# Designing a minibinder for a mycobacterial rRNA methyltransferase

The target was ribosomal RNA small subunit methyltransferase G from Mycobacterium, possibly a single domain of it. Its site comprised a β-strand, the helices alongside and the adjoining loops.

Target sequence: MTQPLDDAASAIFGPRLELAQCYADWLGTAGVERGLLGPREVDRLWERHVLNSAVIGELLDHGERVVDIGSGAGLPALPLAIARHDLQVVLLEPMLRRVEFLQEVVTDLGLAVEVVRGRAEERSVRERLGGSDAAVSRAVAALDKLAKWSMPLLKREGRMLAIKRGASSR

Starting 74-residue minibinder: MDILFILRYDAEGRLVLSSSDREALERFVREDFPLPPGAERRMILEDAEGTQYAVEIRRGPDGERRITIREIRR

Structure prediction before any mutation:
Amino acid sequence: MTQPLDDAASAIFGPRLELAQCYADWLGTAGVERGLLGPREVDRLWERHVLNSAVIGELLDHGERVVDIGSGAGLPALPLAIARHDLQVVLLEPMLRRVEFLQEVVTDLGLAVEVVRGRAEERSVRERLGGSDAAVSRAVAALDKLAKWSMPLLKREGRMLAIKRGASSR
Amino acid sequence: MDILFILRYDAEGRLVLSSSDREALERFVREDFPLPPGAERRMILEDAEGTQYAVEIRRGPDGERRITIREIRR
């Protein structure tokens, strides 16, 4: 067994495992073609991106509203939305070409996920998305910047969940 | 290895940063909170066991940054 993918994936996604595979296929084909994911990341798509993103769901309560800041290719929020259909997921992304990719994926997979074009700093975004229960991000920025972007979108008791790569990853 | 950070405000409005990776928490205090001269910043660090540490970062009268970290006991 090259990896325990089937067991972990089944535990996380349950009856939605096929949708998760469809998302992984989107990443490995159109995601690479459109420059959202490097070609060398295709071999590790499942364990590095899809499964790692979905486990954030363990930290979220039923029915919470979750905004993904700088969603890019939809990580971490699309795997999360596939695993947790009770969540109200919004993908926030400023770049039109990335928004187009996200909308195509959301439509193809039949997901009840909203895609919003904009930056967290914009007043219109804060008015539309304010009061969210949680913000999520696969963060590459310093945590003080992530806090500056996320806290205005959150309700008082809300929190930001950031996944950051460790220093020794290659 | 991916590291999960959680950022929130507590009931008193203080910024709390938590992670299961203690070394990563300390690194972010050193690197992620630059401070202009004459300013100070306060926040809480929380480790995987729920232990909280009060952090104060300030620029002293000699212009140097000083970081104070104290465990909060209940």

The binder's first strand began paired with target residues Met160 to Lys164 through backbone hydrogen bonds. Each design below was compared with its parent, the best design up to that point. All structures and outcomes were computed, and none was checked by experiment.

## The paired strands

The first design was Leu7→Glu + Arg8→Gly. Binder Leu7 had packed against target Ala147 and Met151, and Arg8 against target Arg159. The binder was predicted to fall far short of its parent, with no reliable placement. A charge in a greasy site and a floppy glycine in the strand were both plausible causes.

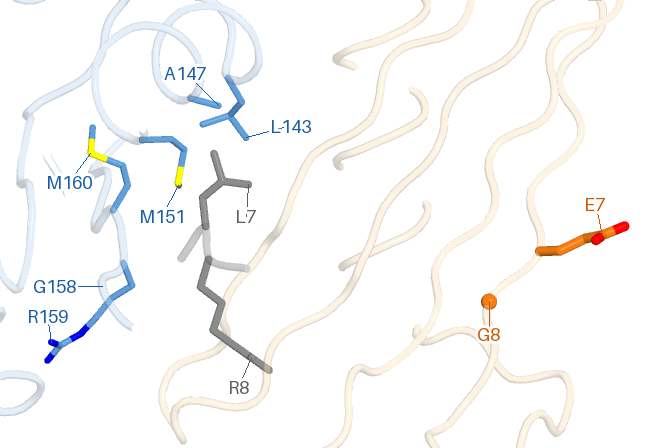
Leu7→Glu + Arg8→Gly near target Ala147, Met151 and Arg159, with old side chains gray, new ones orange and target residues blue. The close-ups each come from a single predicted structure, whose polar contacts are dashed; only those that persist from model to model count as bonds in the text.

Next came Phe5→Leu + Glu12→Arg. Phe5 had lain against target Leu143 and Lys164, while loop residue Glu12 had no steady contact. With these swaps, the binder was predicted to outbind its parent, and replaced it. Leu5 kept Lys164 and the backbone bond to target Ala162, and Arg12 stayed free. Binder Asp2 and Asp32 gained salt bridges to target Arg48 and Lys164, respectively, perhaps because the smaller leucine let the binder settle differently.

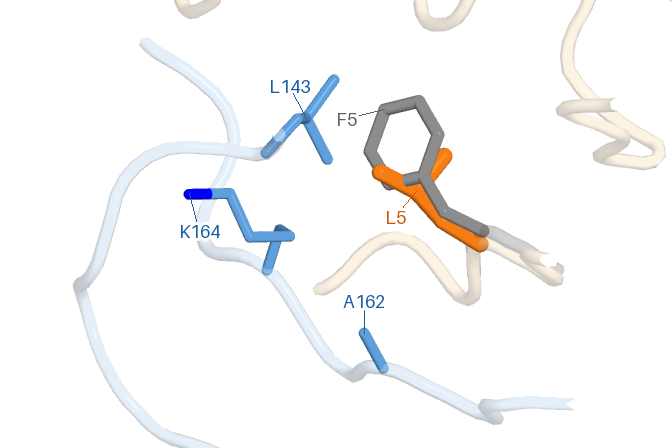
Phe5→Leu beside target Leu143, Ala162 and Lys164.

Ile3→Ala + Leu5→Met altered two strand residues that met target Lys164, Ile3 through its backbone and Leu5 by packing. The prediction was a large regression. Their backbone bonds survived, but Met5 and binder Phe28 no longer packed on Lys164, and Arg8 left target Arg159. Strand pairing alone was apparently not enough.

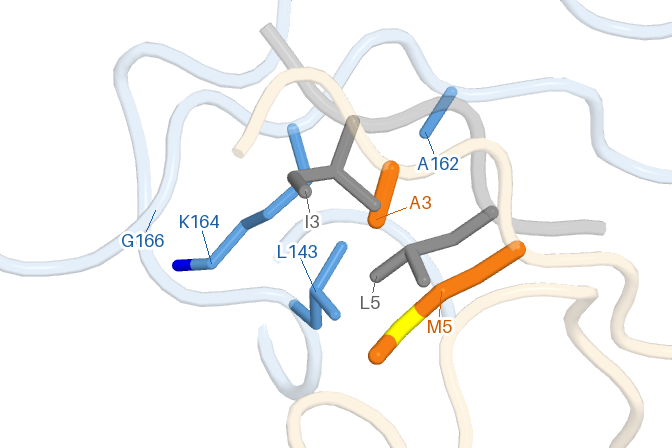
Ile3→Ala + Leu5→Met near target Leu143, Ala162, Lys164 and Gly166.

In Asp2→Asn + Phe28→Met, the old aspartate had formed salt bridges with target Arg48 and Arg138 and a hydrogen bond with Asn52. Phe28, on the binder's helix, had leaned on target Lys164. The modelled interface was far poorer than the parent's, with no dependable pose. Losing either the charge or the rigid ring could have been responsible.

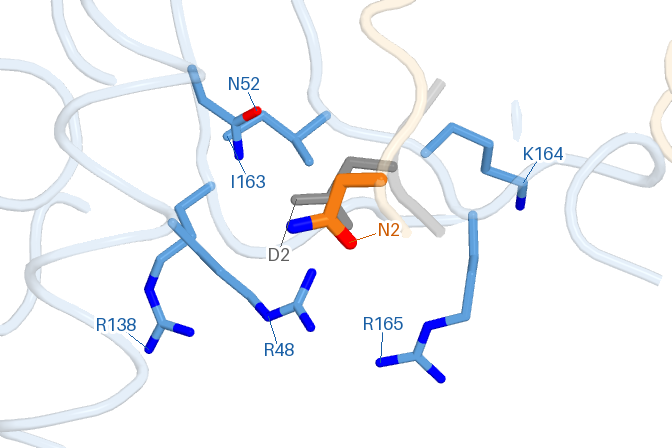
Asp2→Asn among target Arg48, Asn52 and Arg138.

## The flanking helices and loops

Tyr9→Glu + Arg27→Phe changed a strand residue resting on target Met151 and a helix residue that grazed target Gly166 and Ala167. With both in place, the binder was predicted to outbind its parent by a wide margin, and became the new parent. Glu9 still touched Met151, while Phe27 made no lasting contact. Target Asp144 gained a backbone bond from binder Asp32 and a salt bridge from Arg41. These may have helped, but the contacts did not reveal which swap brought them about.

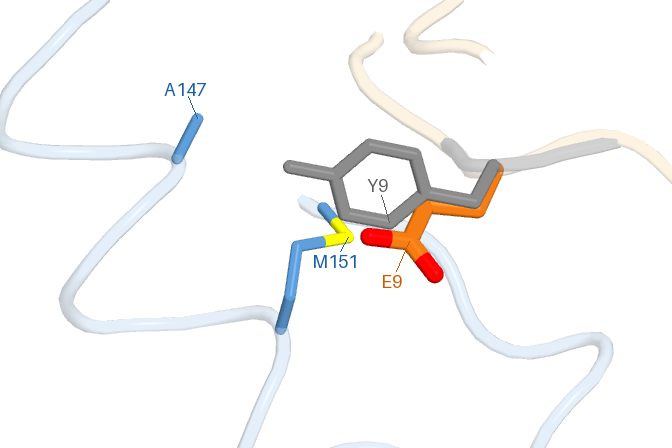
Tyr9→Glu beside target Ala147 and Met151.

Arg8→Asp + Asp32→His followed. Arg8 had packed on target Arg159, while loop residue Asp32 had made backbone bonds with target Leu143 and Asp144 and a salt bridge with Lys164. The prediction was a steep decline, without a trustworthy pose. Histidine could not supply the negative charge, and aspartate suits strands poorly, so either may have hurt.

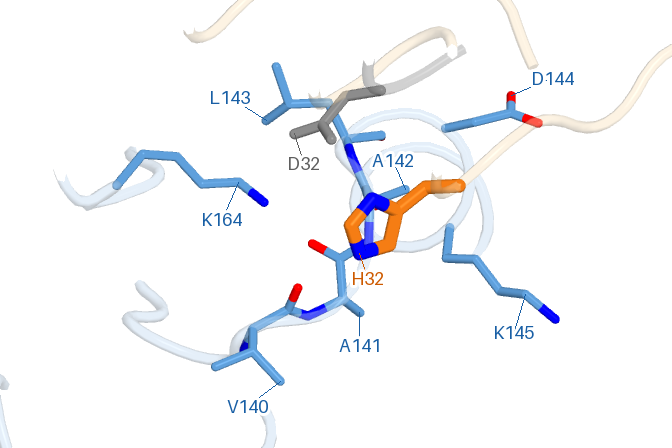
Asp32→His near target Leu143, Asp144 and Lys164.

Ile3→Met + Leu5→Gln replaced side chains that had touched target Gly166 and the Leu143–Lys164 surface, respectively. The binder was predicted to do far worse than its parent and could not be placed with confidence. Polar glutamine probably suited that surface badly, though Met3 may have contributed.

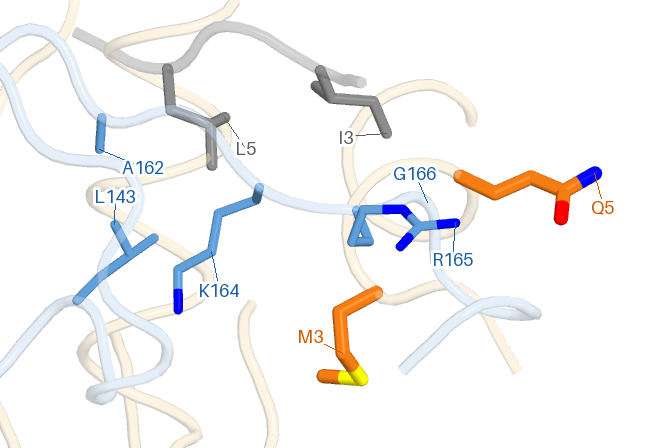
Ile3→Met + Leu5→Gln near target Leu143, Lys164 and Gly166.

Leu15→Ala + Arg41→Lys involved the binder's second and third strands. Leu15 had covered target Ala147, and Arg41 had paired with target Asp144, close to the like-charged Lys148. With these swaps, expected binding fell far below the parent's, and no clear pose emerged. Alanine may have left a gap, or lysine may have lacked arginine's reach.

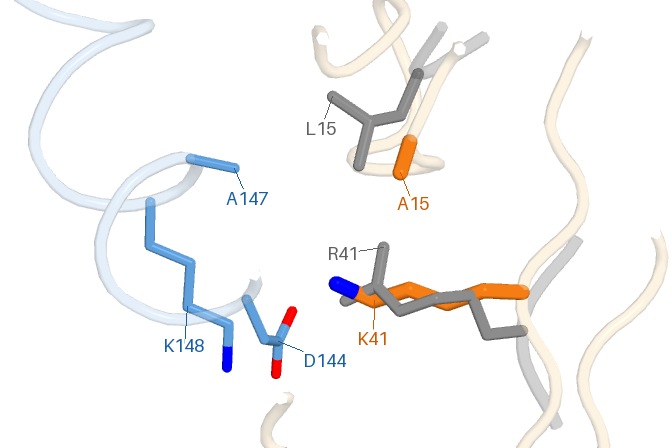
Leu15→Ala + Arg41→Lys near target Asp144, Ala147 and Lys148.

Before Leu7→Arg + Asp32→Met, Leu7 had nestled among target Leu143, Ala147 and Met160, and Asp32 had linked the target's Leu143–Asp144 backbone with Lys164. The prediction was a large step down, with the pose unresolved. The pair put a charge on a nonpolar patch and removed one from a salt bridge, both likely costs.

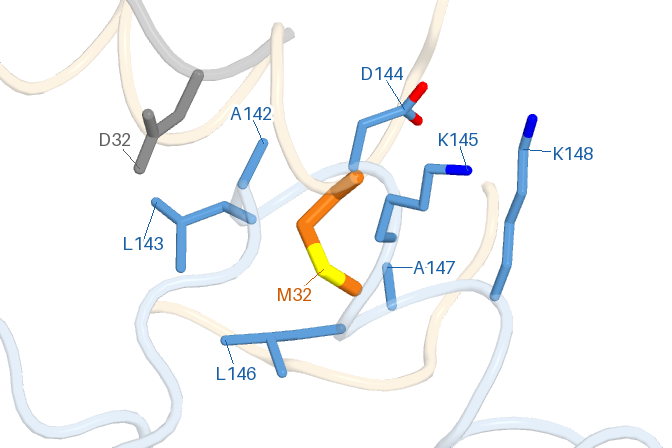
Asp32→Met near target Ala142, Leu143 and Asp144.

Ile6→Asp + Phe28→Asp exchanged side chains that had packed on target Arg159 and Leu161, and on target Leu143 and Lys164, respectively. The binder was predicted to trail its parent badly and found no convincing placement. Despite the positive neighbors, these sites probably needed nonpolar bulk, as might the binder's own fold.

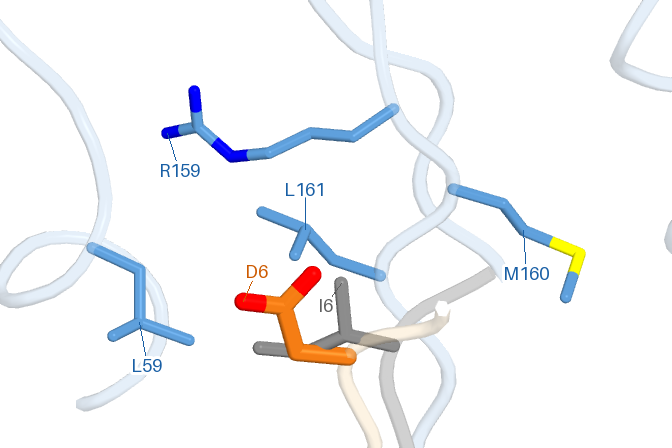
Ile6→Asp near target Leu59, Arg159 and Leu161.

## The first strand's side chains

In Ile3→His + Met43→Leu, Ile3 had touched target Gly166 and bonded to the Lys164 backbone, while Met43, on the third strand, had no regular target contact. With these swaps, the binder was predicted to outbind its parent and took its place. His3 kept only the backbone bond, and Leu43 stayed clear of the target. Binder Leu7 gained target Leu146, while Asp32 lost its backbone-to-backbone bond with target Leu143. These small shifts did not clearly explain the gain.

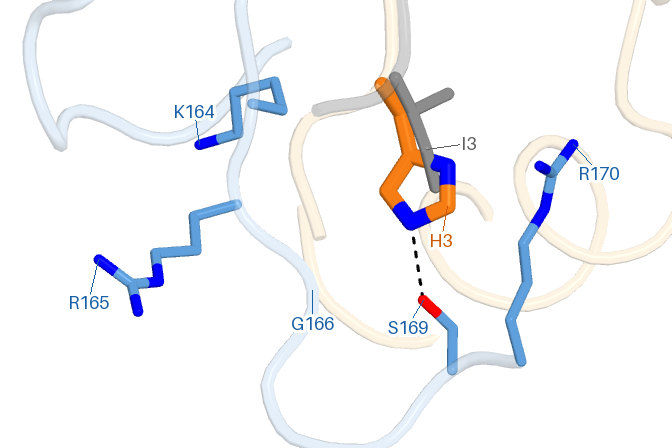
Ile3→His near target Lys164, Arg165 and Gly166.

Leu5→Ile + Glu9→Lys revisited the residues lying on target Leu143 and Lys164, and on Met151. The prediction was essentially no change, so the parent stayed. Ile5 kept Leu143 but not Lys164, and Lys9 still met Met151. Binder Leu7 and Leu17 lost target Leu146 and Leu143, respectively. The charge at position 9 seemed to matter little.

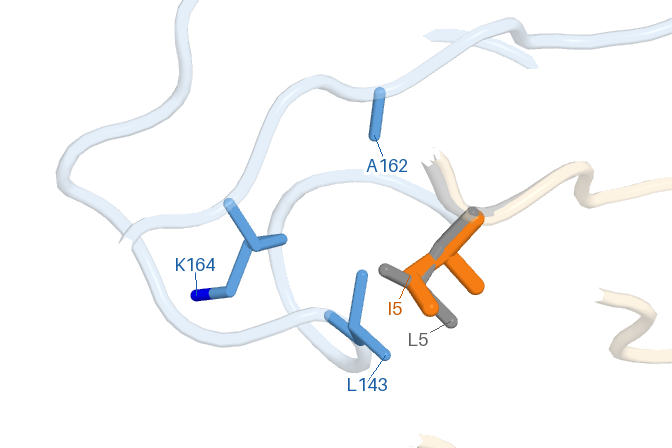
Leu5→Ile beside target Leu143, Ala162 and Lys164.

For Leu7→Met + Glu9→Ile, the old contacts were target Leu146, Ala147 and Met160 at position 7, and Met151 at position 9. The binder was predicted to perform about like its parent, which was retained. The new residues kept all these contacts, and Met7 added target Leu143. Flexible, nonpolar methionine apparently fitted leucine's space.

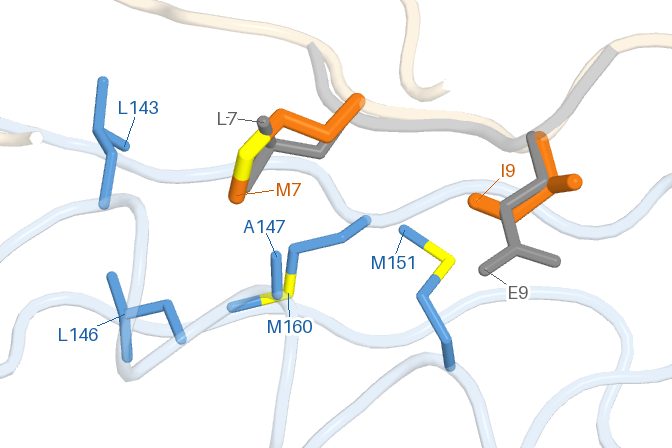
Leu7→Met + Glu9→Ile near target Leu146, Ala147, Met151 and Met160.

Leu4→Met + Asp32→Tyr altered a leucine packed on target Leu59 and Leu161, and the aspartate held between target Leu143, Asp144 and Lys164. With these swaps, predicted binding was far weaker. Met4 traded Leu161 for target Ile56 and Ile163. Tyr32 reached the target's Arg165 backbone but lost the salt bridge and the Asp144 bond, and binder Leu7 and Phe28 also shed contacts. The bulky ring may have displaced the loop, though Met4 could share the blame.

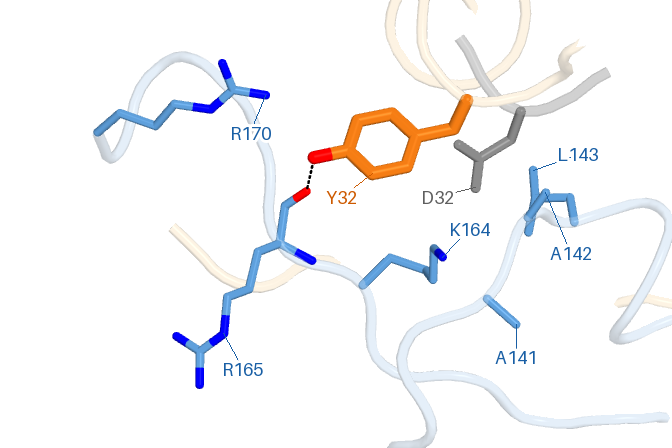
Asp32→Tyr near target Leu143, Lys164 and Arg165.

Leu7→Tyr + Phe33→Trp enlarged Leu7, set among target Leu146, Ala147 and Met160, and loop residue Phe33, which lay on target Leu143 and Asp144. The prediction was a large regression. The binder adopted a different pose, in which neither new residue held a steady contact. One or both rings were probably too big.

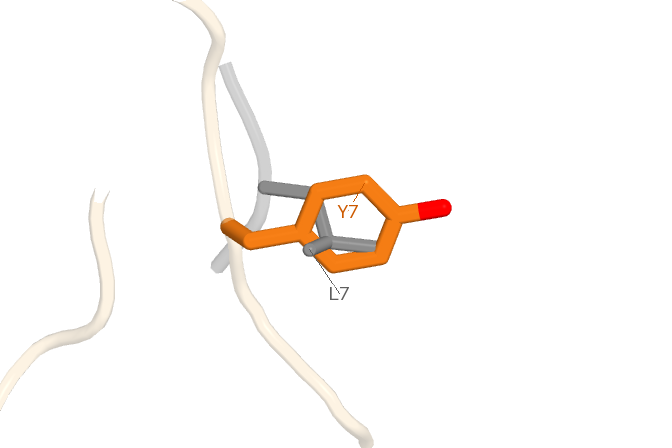
Close-up of the binder's Leu7→Tyr swap.

## What the target wants

The best design carried Ile3→His + Phe5→Leu + Tyr9→Glu + Glu12→Arg + Arg27→Phe + Met43→Leu. Its interface was confidently modelled, and it was predicted to bind far better than the starting design.

Final sequence: MDHLLILREDARGRLVLSSSDREALEFFVREDFPLPPGAERRLILEDAEGTQYAVEIRRGPDGERRITIREIRR

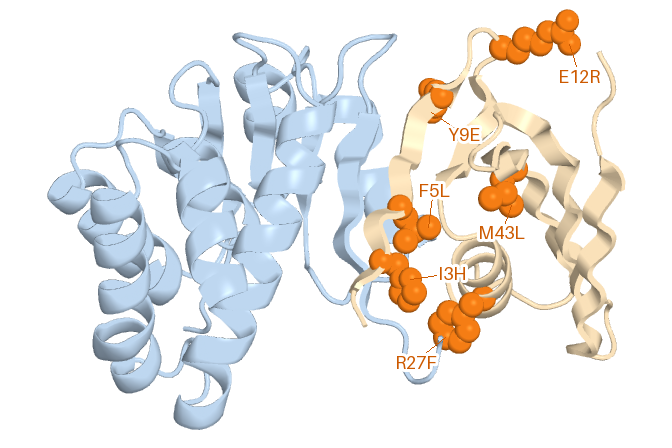
The final complex, with the target pale blue, the binder pale orange and side chains differing from the start as orange spheres.

Because swaps came in pairs, every single-position preference is an inference. The predictions favored a binder strand paired with target Met160 to Lys164 and lined with nonpolar side chains. Leu4 and Ile6 covered target Leu161, leucine or isoleucine at position 5 covered target Leu143, and leucine or methionine at position 7 filled the patch around target Leu146 and Ala147. Position 9 accepted acidic, basic and nonpolar residues.

Around that strand, the predictions favored keeping binder Leu15 on target Ala147, Phe28 and Phe33 on target Leu143, Asp2 near target Asn52, and Arg41 opposite target Asp144. Small, acidic Asp32 suited the spot between the target's Leu143–Asp144 backbone and Lys164, and every design that replaced it fared far worse. The predictions argued against charges at binder positions 6, 7 and 28, glutamine or methionine at 5, glycine or aspartate at 8, and larger rings at 7 and 33.